Interviewer: How does a binder grip a surface where greasy side chains lie among positively charged lysines and arginines? That is the problem at this site on a Bacteroidota protein, the sensor of an ECF-type sigma factor.

The target sequence is: MKRYSKILRNLALITSVMIVAQTIQAQGDPGYKYQQKREKIKAHRIAFITEKLDLSPEEAQIFWPVYNEQEAKMEEEIKGFREKYDISPRNIWEISDKEAEELADAQLEHEQKMLNLKKEFHAQLKQILPPKKILMLIEADREFKVELMKRLSGR

The starting design, a 68-residue minibinder, is: QVELSIEELYEYIRDLRELLREVEKEIRESKENGELSEEDEEDAEFFLMEIQDLIYWAYEELRRLRRQ

In silico complex, binder last:
Amino acid sequence: MKRYSKILRNLALITSVMIVAQTIQAQGDPGYKYQQKREKIKAHRIAFITEKLDLSPEEAQIFWPVYNEQEAKMEEEIKGFREKYDISPRNIWEISDKEAEELADAQLEHEQKMLNLKKEFHAQLKQILPPKKILMLIEADREFKVELMKRLSGR
Amino acid sequence: QVELSIEELYEYIRDLRELLREVEKEIRESKENGELSEEDEEDAEFFLMEIQDLIYWAYEELRRLRRQ
């Protein structure tokens, strides 16, 4: 009996350590850090653009779903392009001429898709914002990039 | 109304490239350790995309200023 009770106690101790380790792992999870960064950047962009465009509550209700949909479409295209073509770390001298032609053609096609998304967004904006507020959005996006760049660089 | 100098843009690009390398390293190590779920990976990829977009924008701004 004493030998078997030591085994049961050791199993209980192992189980307890695993539970504590899972809790510690969750608290130090790098993904939670990035979730917070994503949420903070999105919230800051919304507040910054809403203020800069002087959006009324009514305008904001129509504008933000359209803006967020555009951002999602652009993100999806960028992600799909990177996944399909794996362009980032490749040494250009290690691919065949055929692969190089395919990547060069794909880059142009990607740029065309991004432009089409921007044109679609612009057409939607013309239905919901005065032309001056569309120009204000272009400048606000630029100003937000500058502010975000300063914040991330620590300057 | 917010205009950066060529020197400031180079300094920001340098700092952002360093940050990009640090974040990429952290993400890679977290994946190797099994510490990053697919949802957490999407949030990390969003942050990488934001950094890369800023670097791209800064280079485009440099080109604009140099054409003057």

Designer: It has to cover the nonpolar patches while leaving the charges with water or a partner. This binder approaches with two helices joined by a loop. Every structure and outcome here is a computational prediction, and none comes from a measurement.

Interviewer: What happens with Leu4→Tyr, Phe47→Asn and Asp53→Tyr in the binder?

Designer: Computed binding goes down sharply, so the starting design stays. Binder Phe47 lies against target Tyr34, Lys37, Ile41 and Leu152, while the small, polar Asn47 reaches only Tyr34. Tyr53 trades a salt bridge to target Lys145 for a hydrogen bond to Glu71 and contact with its surroundings. Tyr4 still meets target Val146. The whole binder shifts, and no single swap can be blamed.

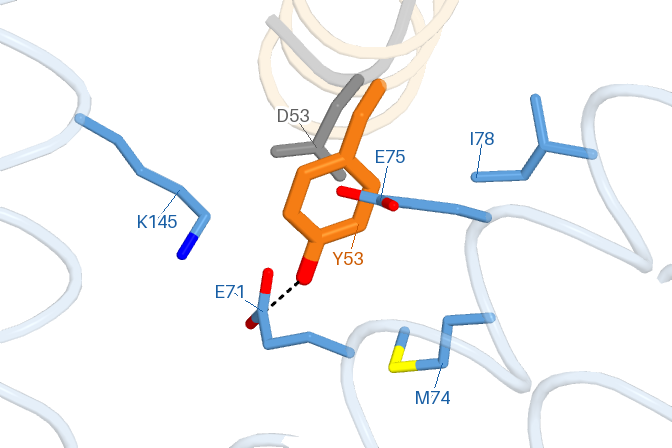
Asp53→Tyr, with the old binder laid onto the new pose, shows the old side chain in gray, the new in orange, and target Glu71, Met74, Glu75, Ile78 and Lys145 in blue. Dashes in these pictures mark polar contacts in a single prediction; some don't hold up in repeat predictions, and the text doesn't count them.

Interviewer: What about Glu35→Leu, in the connecting loop?

Designer: It is predicted to be harmless, but brings no gain and is not kept. The glutamate only grazes target Asp29 and Pro30, and leucine finds no lasting partner, so its greasy side chain probably has nothing to cover.

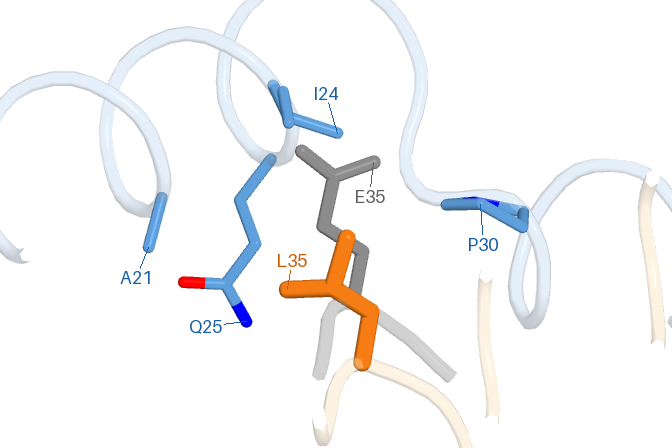
Glu35→Leu is shown with target Ala21, Ile24, Gln25 and Pro30.

Interviewer: And Phe47→Leu alone, on the second helix?

Designer: Computed binding holds level, and Phe47 stays. Leucine keeps target Tyr34 but lets go of Lys37, Ile41 and Leu152, while binder Ile27 settles against Tyr34. The ring's wider reach appears dispensable.

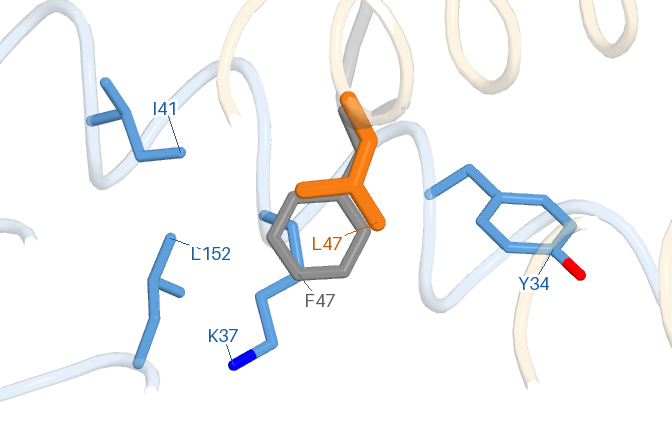
Phe47→Leu is shown with target Tyr34, Lys37, Ile41 and Leu152.

Interviewer: How does Ile27→Phe fare, on the first helix?

Designer: It comes out even in the prediction and is set aside. Isoleucine just brushes target Tyr34, and the larger ring makes no steady contact with the target at all.

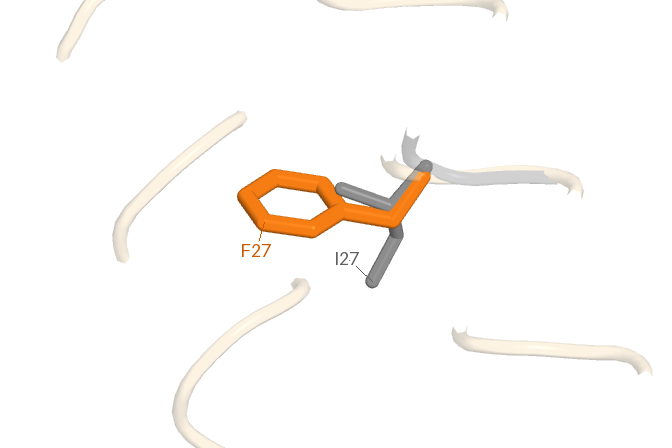
Ile27→Phe is shown with the old binder laid onto the new pose and no target residue near enough to draw.

Interviewer: What does Trp57→Phe do?

Designer: It is predicted to boost binding, and this variant becomes the best design so far. Either ring, on the second helix, rests against target Arg142, Lys145, Val146 and Met149, whose hydrocarbon portions offer a nonpolar bed. Elsewhere, binder Asp40 gains a hydrogen bond to the backbone of target Tyr34 and escapes the like charge of Asp29. Since the ring's partners are unchanged, the smaller one may simply let the helix seat better.

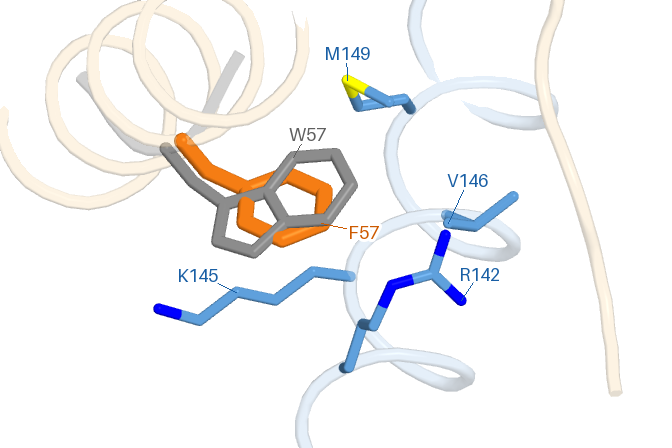
Trp57→Phe is shown with target Arg142, Lys145, Val146 and Met149.

Interviewer: With Phe57 in place, what about Gln1→Phe, Leu16→Ala and Glu26→Trp?

Designer: Together they are expected to hurt badly, and are dropped. Ala16 is too short to keep leucine's contact with target Met149. Trp26 leans on target Tyr34 but gives up glutamate's hydrogen bond to it and the salt bridge to Lys33. Binder position 1 has little contact either way. Lost packing and lost polar pairing could both contribute.

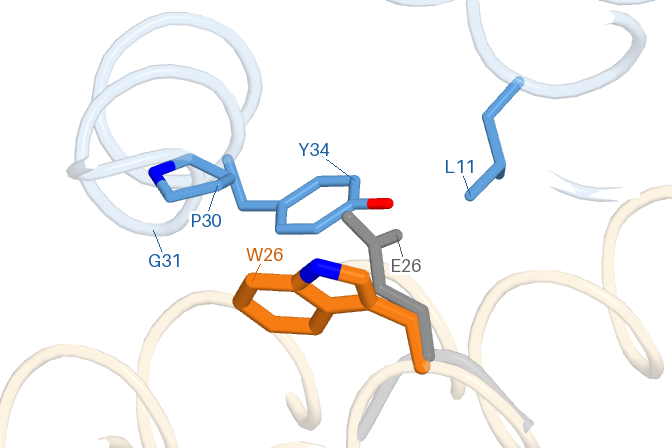
Glu26→Trp is shown with target Leu11, Pro30, Gly31 and Tyr34, the old binder laid onto the new pose.

Interviewer: And Ala44→Leu, Phe57→Asp and Glu61→Lys?

Designer: This variant falls far behind in the prediction and is discarded. It has no reliable modelled placement, so only the old contacts offer clues. Binder Ala44 sits against target Tyr34, where leucine might crowd. Asp57 puts a charge where a ring covers nonpolar surface, and Lys61 removes the acid paired with target Arg142. Their effects cannot be separated.

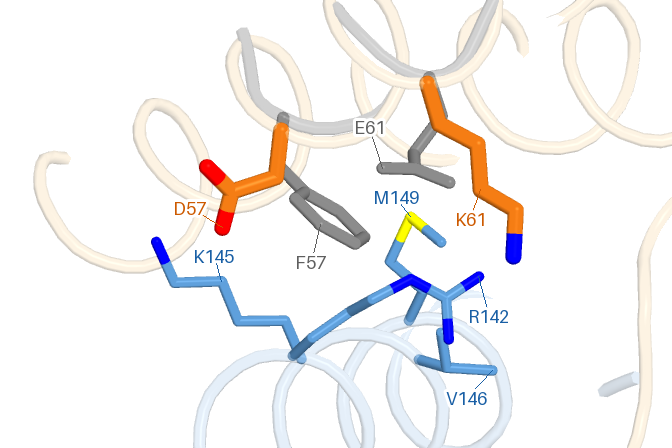
Phe57→Asp and Glu61→Lys are laid onto the earlier design's pose beside target Arg142, Lys145, Val146 and Met149.

Interviewer: What comes of Tyr12→Leu, Glu42→Trp and Ala58→Gly?

Designer: Computed binding goes up, and all three join Phe57 in the best design so far. Leu12, on the first helix, keeps target Met149, Lys150 and Arg155 while releasing Ser153. Trp42, on the second, replaces a salt bridge to target Lys79 with contact along Lys79 and Arg82. Aromatic rings often lie well against such long, positive side chains, which may help here. Gly58, like alanine, hardly reaches target Met149. The credit belongs to the set.

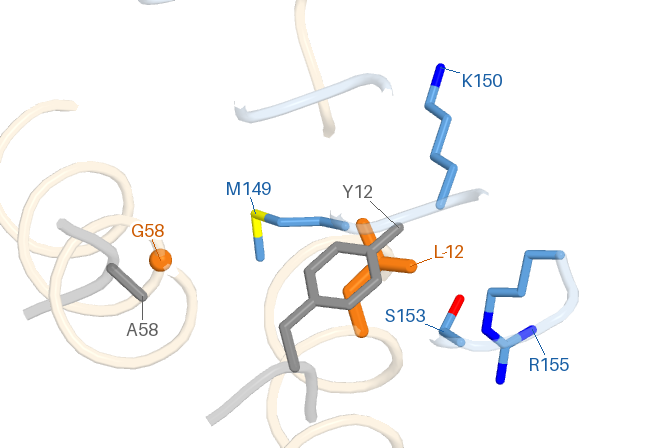
Tyr12→Leu and Ala58→Gly are shown with target Met149, Lys150, Ser153 and Arg155.

Interviewer: From there, how do Glu26→Lys, Glu45→Ala and Phe47→Ile do?

Designer: They are predicted to diminish binding and are not kept. Lys26 loses the salt bridge to target Lys33 and the hydrogen bond to Tyr34, and Ala45 loses a salt bridge to target Arg82. Ile47 meets target Lys37 and Arg38 but leaves Tyr34 and Ile41. Removing acids opposite a positive surface is a plausible cost, though no swap is isolated.

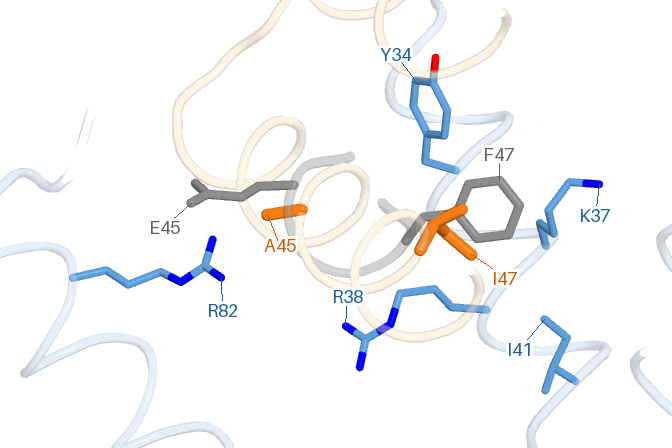
Phe47→Ile and Glu45→Ala are shown with target Tyr34, Lys37, Arg38, Ile41 and Arg82.

Interviewer: What about Glu35→Asn, Leu36→Ile and Glu61→Arg?

Designer: The prediction is about unchanged, so the best design so far stands. In the loop, Asn35 stays peripheral, and position 36 moves from target Tyr34 to Gly31. Arg61 forfeits the salt bridge to target Arg142, which suggests that pair is not essential, although new contacts elsewhere, such as binder Val2 with target Val146, may compensate.

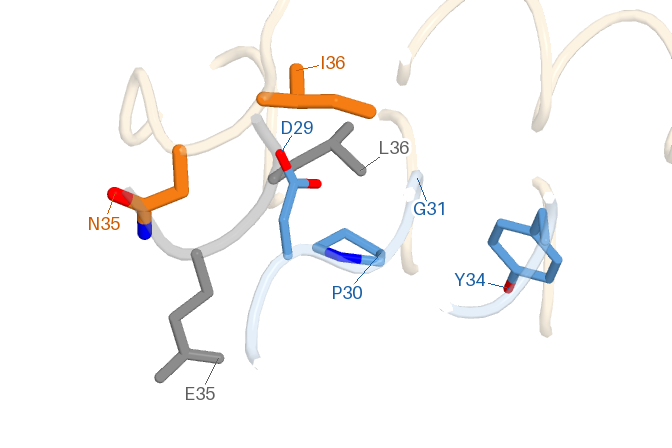
Leu36→Ile and Glu35→Asn are shown with target Asp29, Pro30, Gly31 and Tyr34.

Interviewer: And Leu16→Phe by itself?

Designer: That swap is predicted to be harmful, so leucine stays. Both side chains reach from the first helix to target Met149 and Leu152, and the contacts alone do not explain the drop. A rigid ring may fit this space less comfortably.

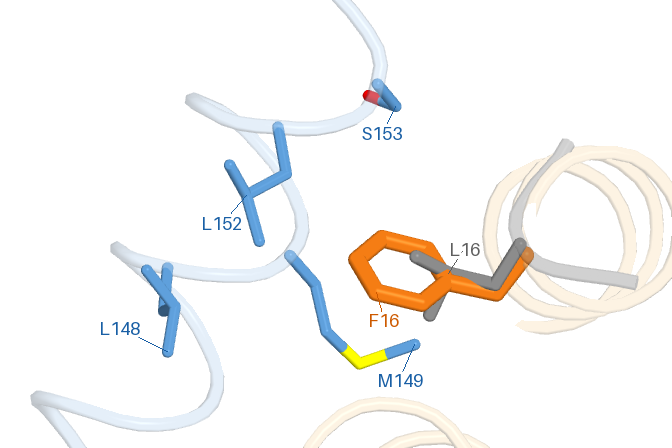
Leu16→Phe is shown with target Leu148, Met149, Leu152 and Ser153.

Interviewer: How about Leu54→Phe, on the second helix?

Designer: Computed binding goes down steeply, and the swap is rejected. Leucine nestles against target Lys145, Leu148 and Met149. Phenylalanine keeps these and adds Leu152, but binder Glu50 loses its salt bridge to target Arg45 and its contact with Leu148. The extra bulk probably disturbs the surrounding fit, even as it touches more of the target.

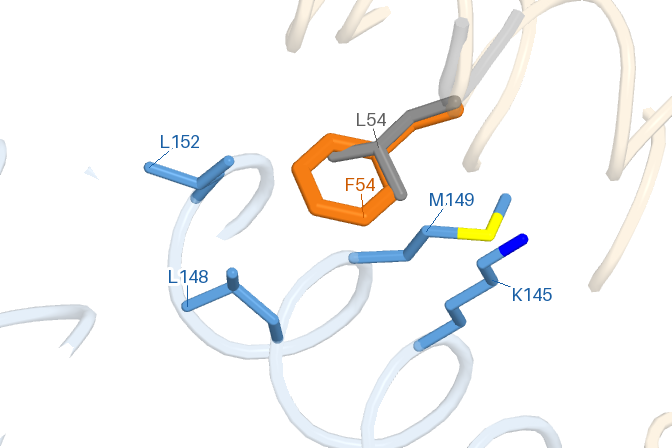
Leu54→Phe is shown with target Lys145, Leu148, Met149 and Leu152.

Interviewer: What do Leu16→Val, Leu36→Met and Glu45→Met give?

Designer: They are expected neither to help nor to hurt, and are not carried forward. Val16 holds target Met149 but loses Leu152, and Met36 keeps target Tyr34. Met45 lies along target Arg82 in place of a salt bridge. A somewhat smaller aliphatic residue thus seems tolerable at binder position 16, at least in this company.

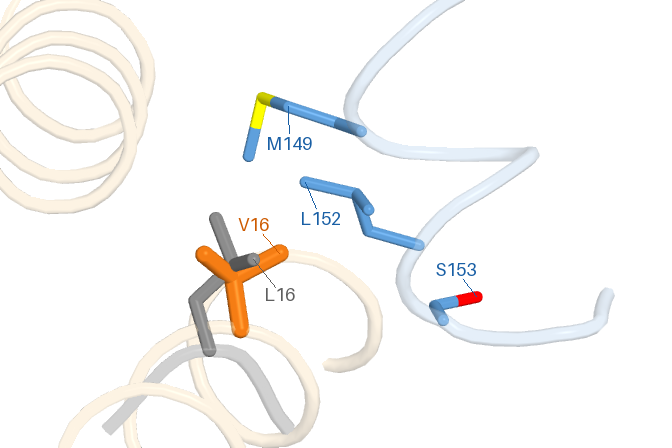
Leu16→Val is shown with target Met149, Leu152 and Ser153.

Interviewer: And Ile27→Leu, Glu45→Tyr and Phe47→Leu?

Designer: This variant draws level in the prediction, so nothing changes. Leu27 loosens from target Tyr34, and Leu47 retains only target Lys37. Tyr45 rests against target Arg82 without the charge pair, suggesting that this arginine accepts either kind of neighbour.

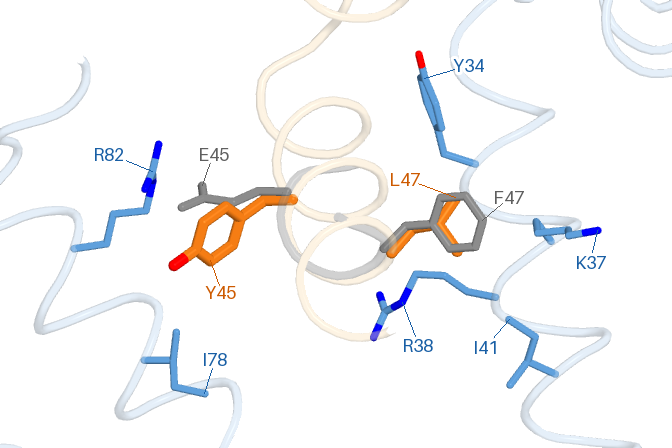
Phe47→Leu and Glu45→Tyr are shown with target Tyr34, Lys37, Arg38, Ile41, Ile78 and Arg82, the old binder laid onto the new pose.

Interviewer: What happens with Leu4→Arg, Ile13→Phe and Glu61→Gln?

Designer: They are predicted to diminish binding greatly and are dropped. No dependable bound arrangement emerges, so any reason is tentative. Arg4 brings a charge where leucine covers target Val146. Binder Ile13 scarcely reaches target Met149, so a ring there might instead upset the binder's own fold. Gln61 cannot form the salt bridge to target Arg142, but the Arg61 variant loses that too without a predicted penalty.

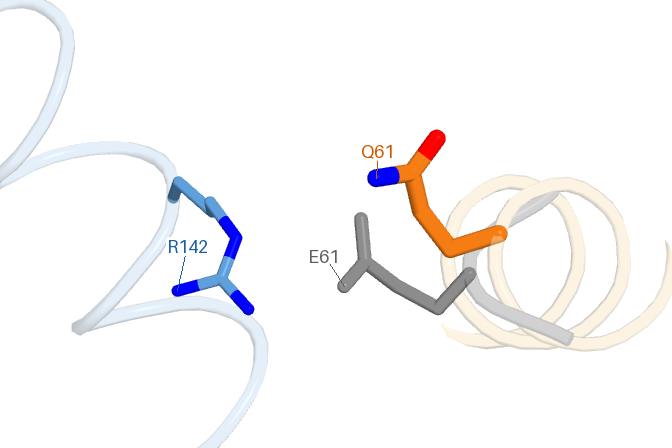
Glu61→Gln is laid onto the earlier design's pose beside target Arg142.

Interviewer: What about Glu50→Ile?

Designer: Computed binding stays about the same, and Glu50 remains. Glutamate pairs with target Arg45 and touches Leu148, whereas isoleucine meets target Ile41. A nonpolar contact apparently makes up for the lost charge pair.

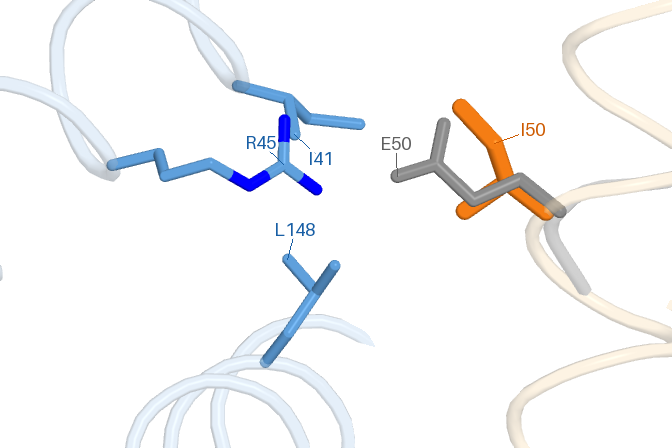
Glu50→Ile is shown with target Ile41, Arg45 and Leu148.

Interviewer: And Glu11→Gly, Phe47→Tyr and Phe57→Leu?

Designer: The set is predicted to be harmless, with no gain to keep. Gly11 gives up a salt bridge to target Arg155. Tyr47 holds target Tyr34, Lys37 and Ile41 and adds Arg38, while Leu57 keeps target Arg142 and Lys145 but leaves Val146 and Met149. Gains and losses may cancel, or each may be small.

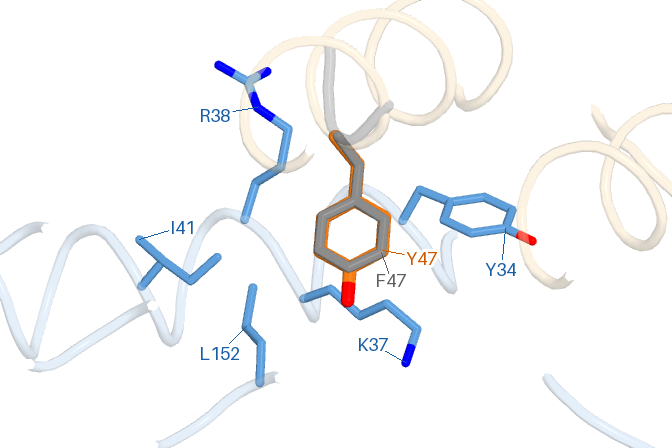
Phe47→Tyr is shown with target Tyr34, Lys37, Arg38, Ile41 and Leu152, the old binder laid onto the new pose.

Interviewer: How does Ile27→Ala turn out?

Designer: It makes no real difference to computed binding and is not adopted. Alanine still touches target Tyr34, as isoleucine does. With the phenylalanine and leucine variants also level, size seems to matter little at binder position 27.

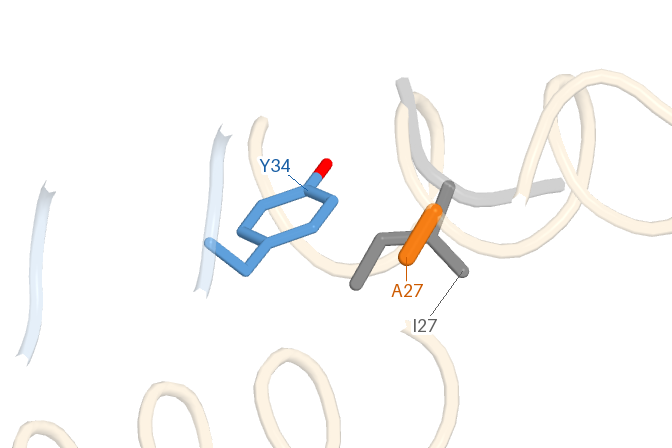
Ile27→Ala is shown with target Tyr34.

Interviewer: Which design is best overall?

Designer: The one carrying Tyr12→Leu, Glu42→Trp, Trp57→Phe and Ala58→Gly. It comes out ahead of the start in the prediction, with a confidently modelled interface.

Its sequence is: QVELSIEELYELIRDLRELLREVEKEIRESKENGELSEEDEWDAEFFLMEIQDLIYFGYEELRRLRRQ

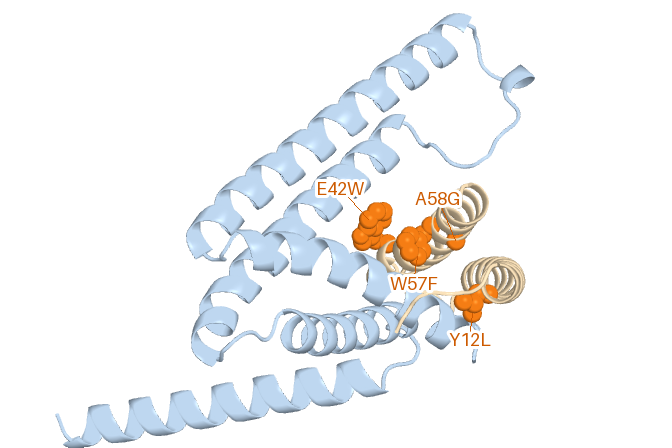
The final complex shows the target in pale blue and the binder in pale orange, with side chains that differ from the start as orange spheres.

Interviewer: So what does this target want from a binder?

Designer: The predictions favor closely fitted nonpolar side chains along the target helix from Arg142 to Leu152. That means leucine at binder positions 54 and 16, where phenylalanine alone is predicted to hurt, severely at 54. At 57 they prefer phenylalanine to tryptophan, with leucine tolerated in combination. Leu12, Trp42 and Gly58 are favored as a group.

Around this core, binder acids meet the target's positive charges. The salt bridges from positions 11, 45, 50 and 61 can each be lost in some variant with little computed change. Glu26 and the nonpolar Leu4 look safer to keep, since every variant replacing them falls behind, though always alongside other swaps. Near target Tyr34, binder position 47 accepts phenylalanine, leucine or tyrosine, and positions 27 and 35 are permissive. Above all, the predictions favor avoiding extra bulk, and probably charge, in the binder side chains that cover target Val146, Leu148 and Met149.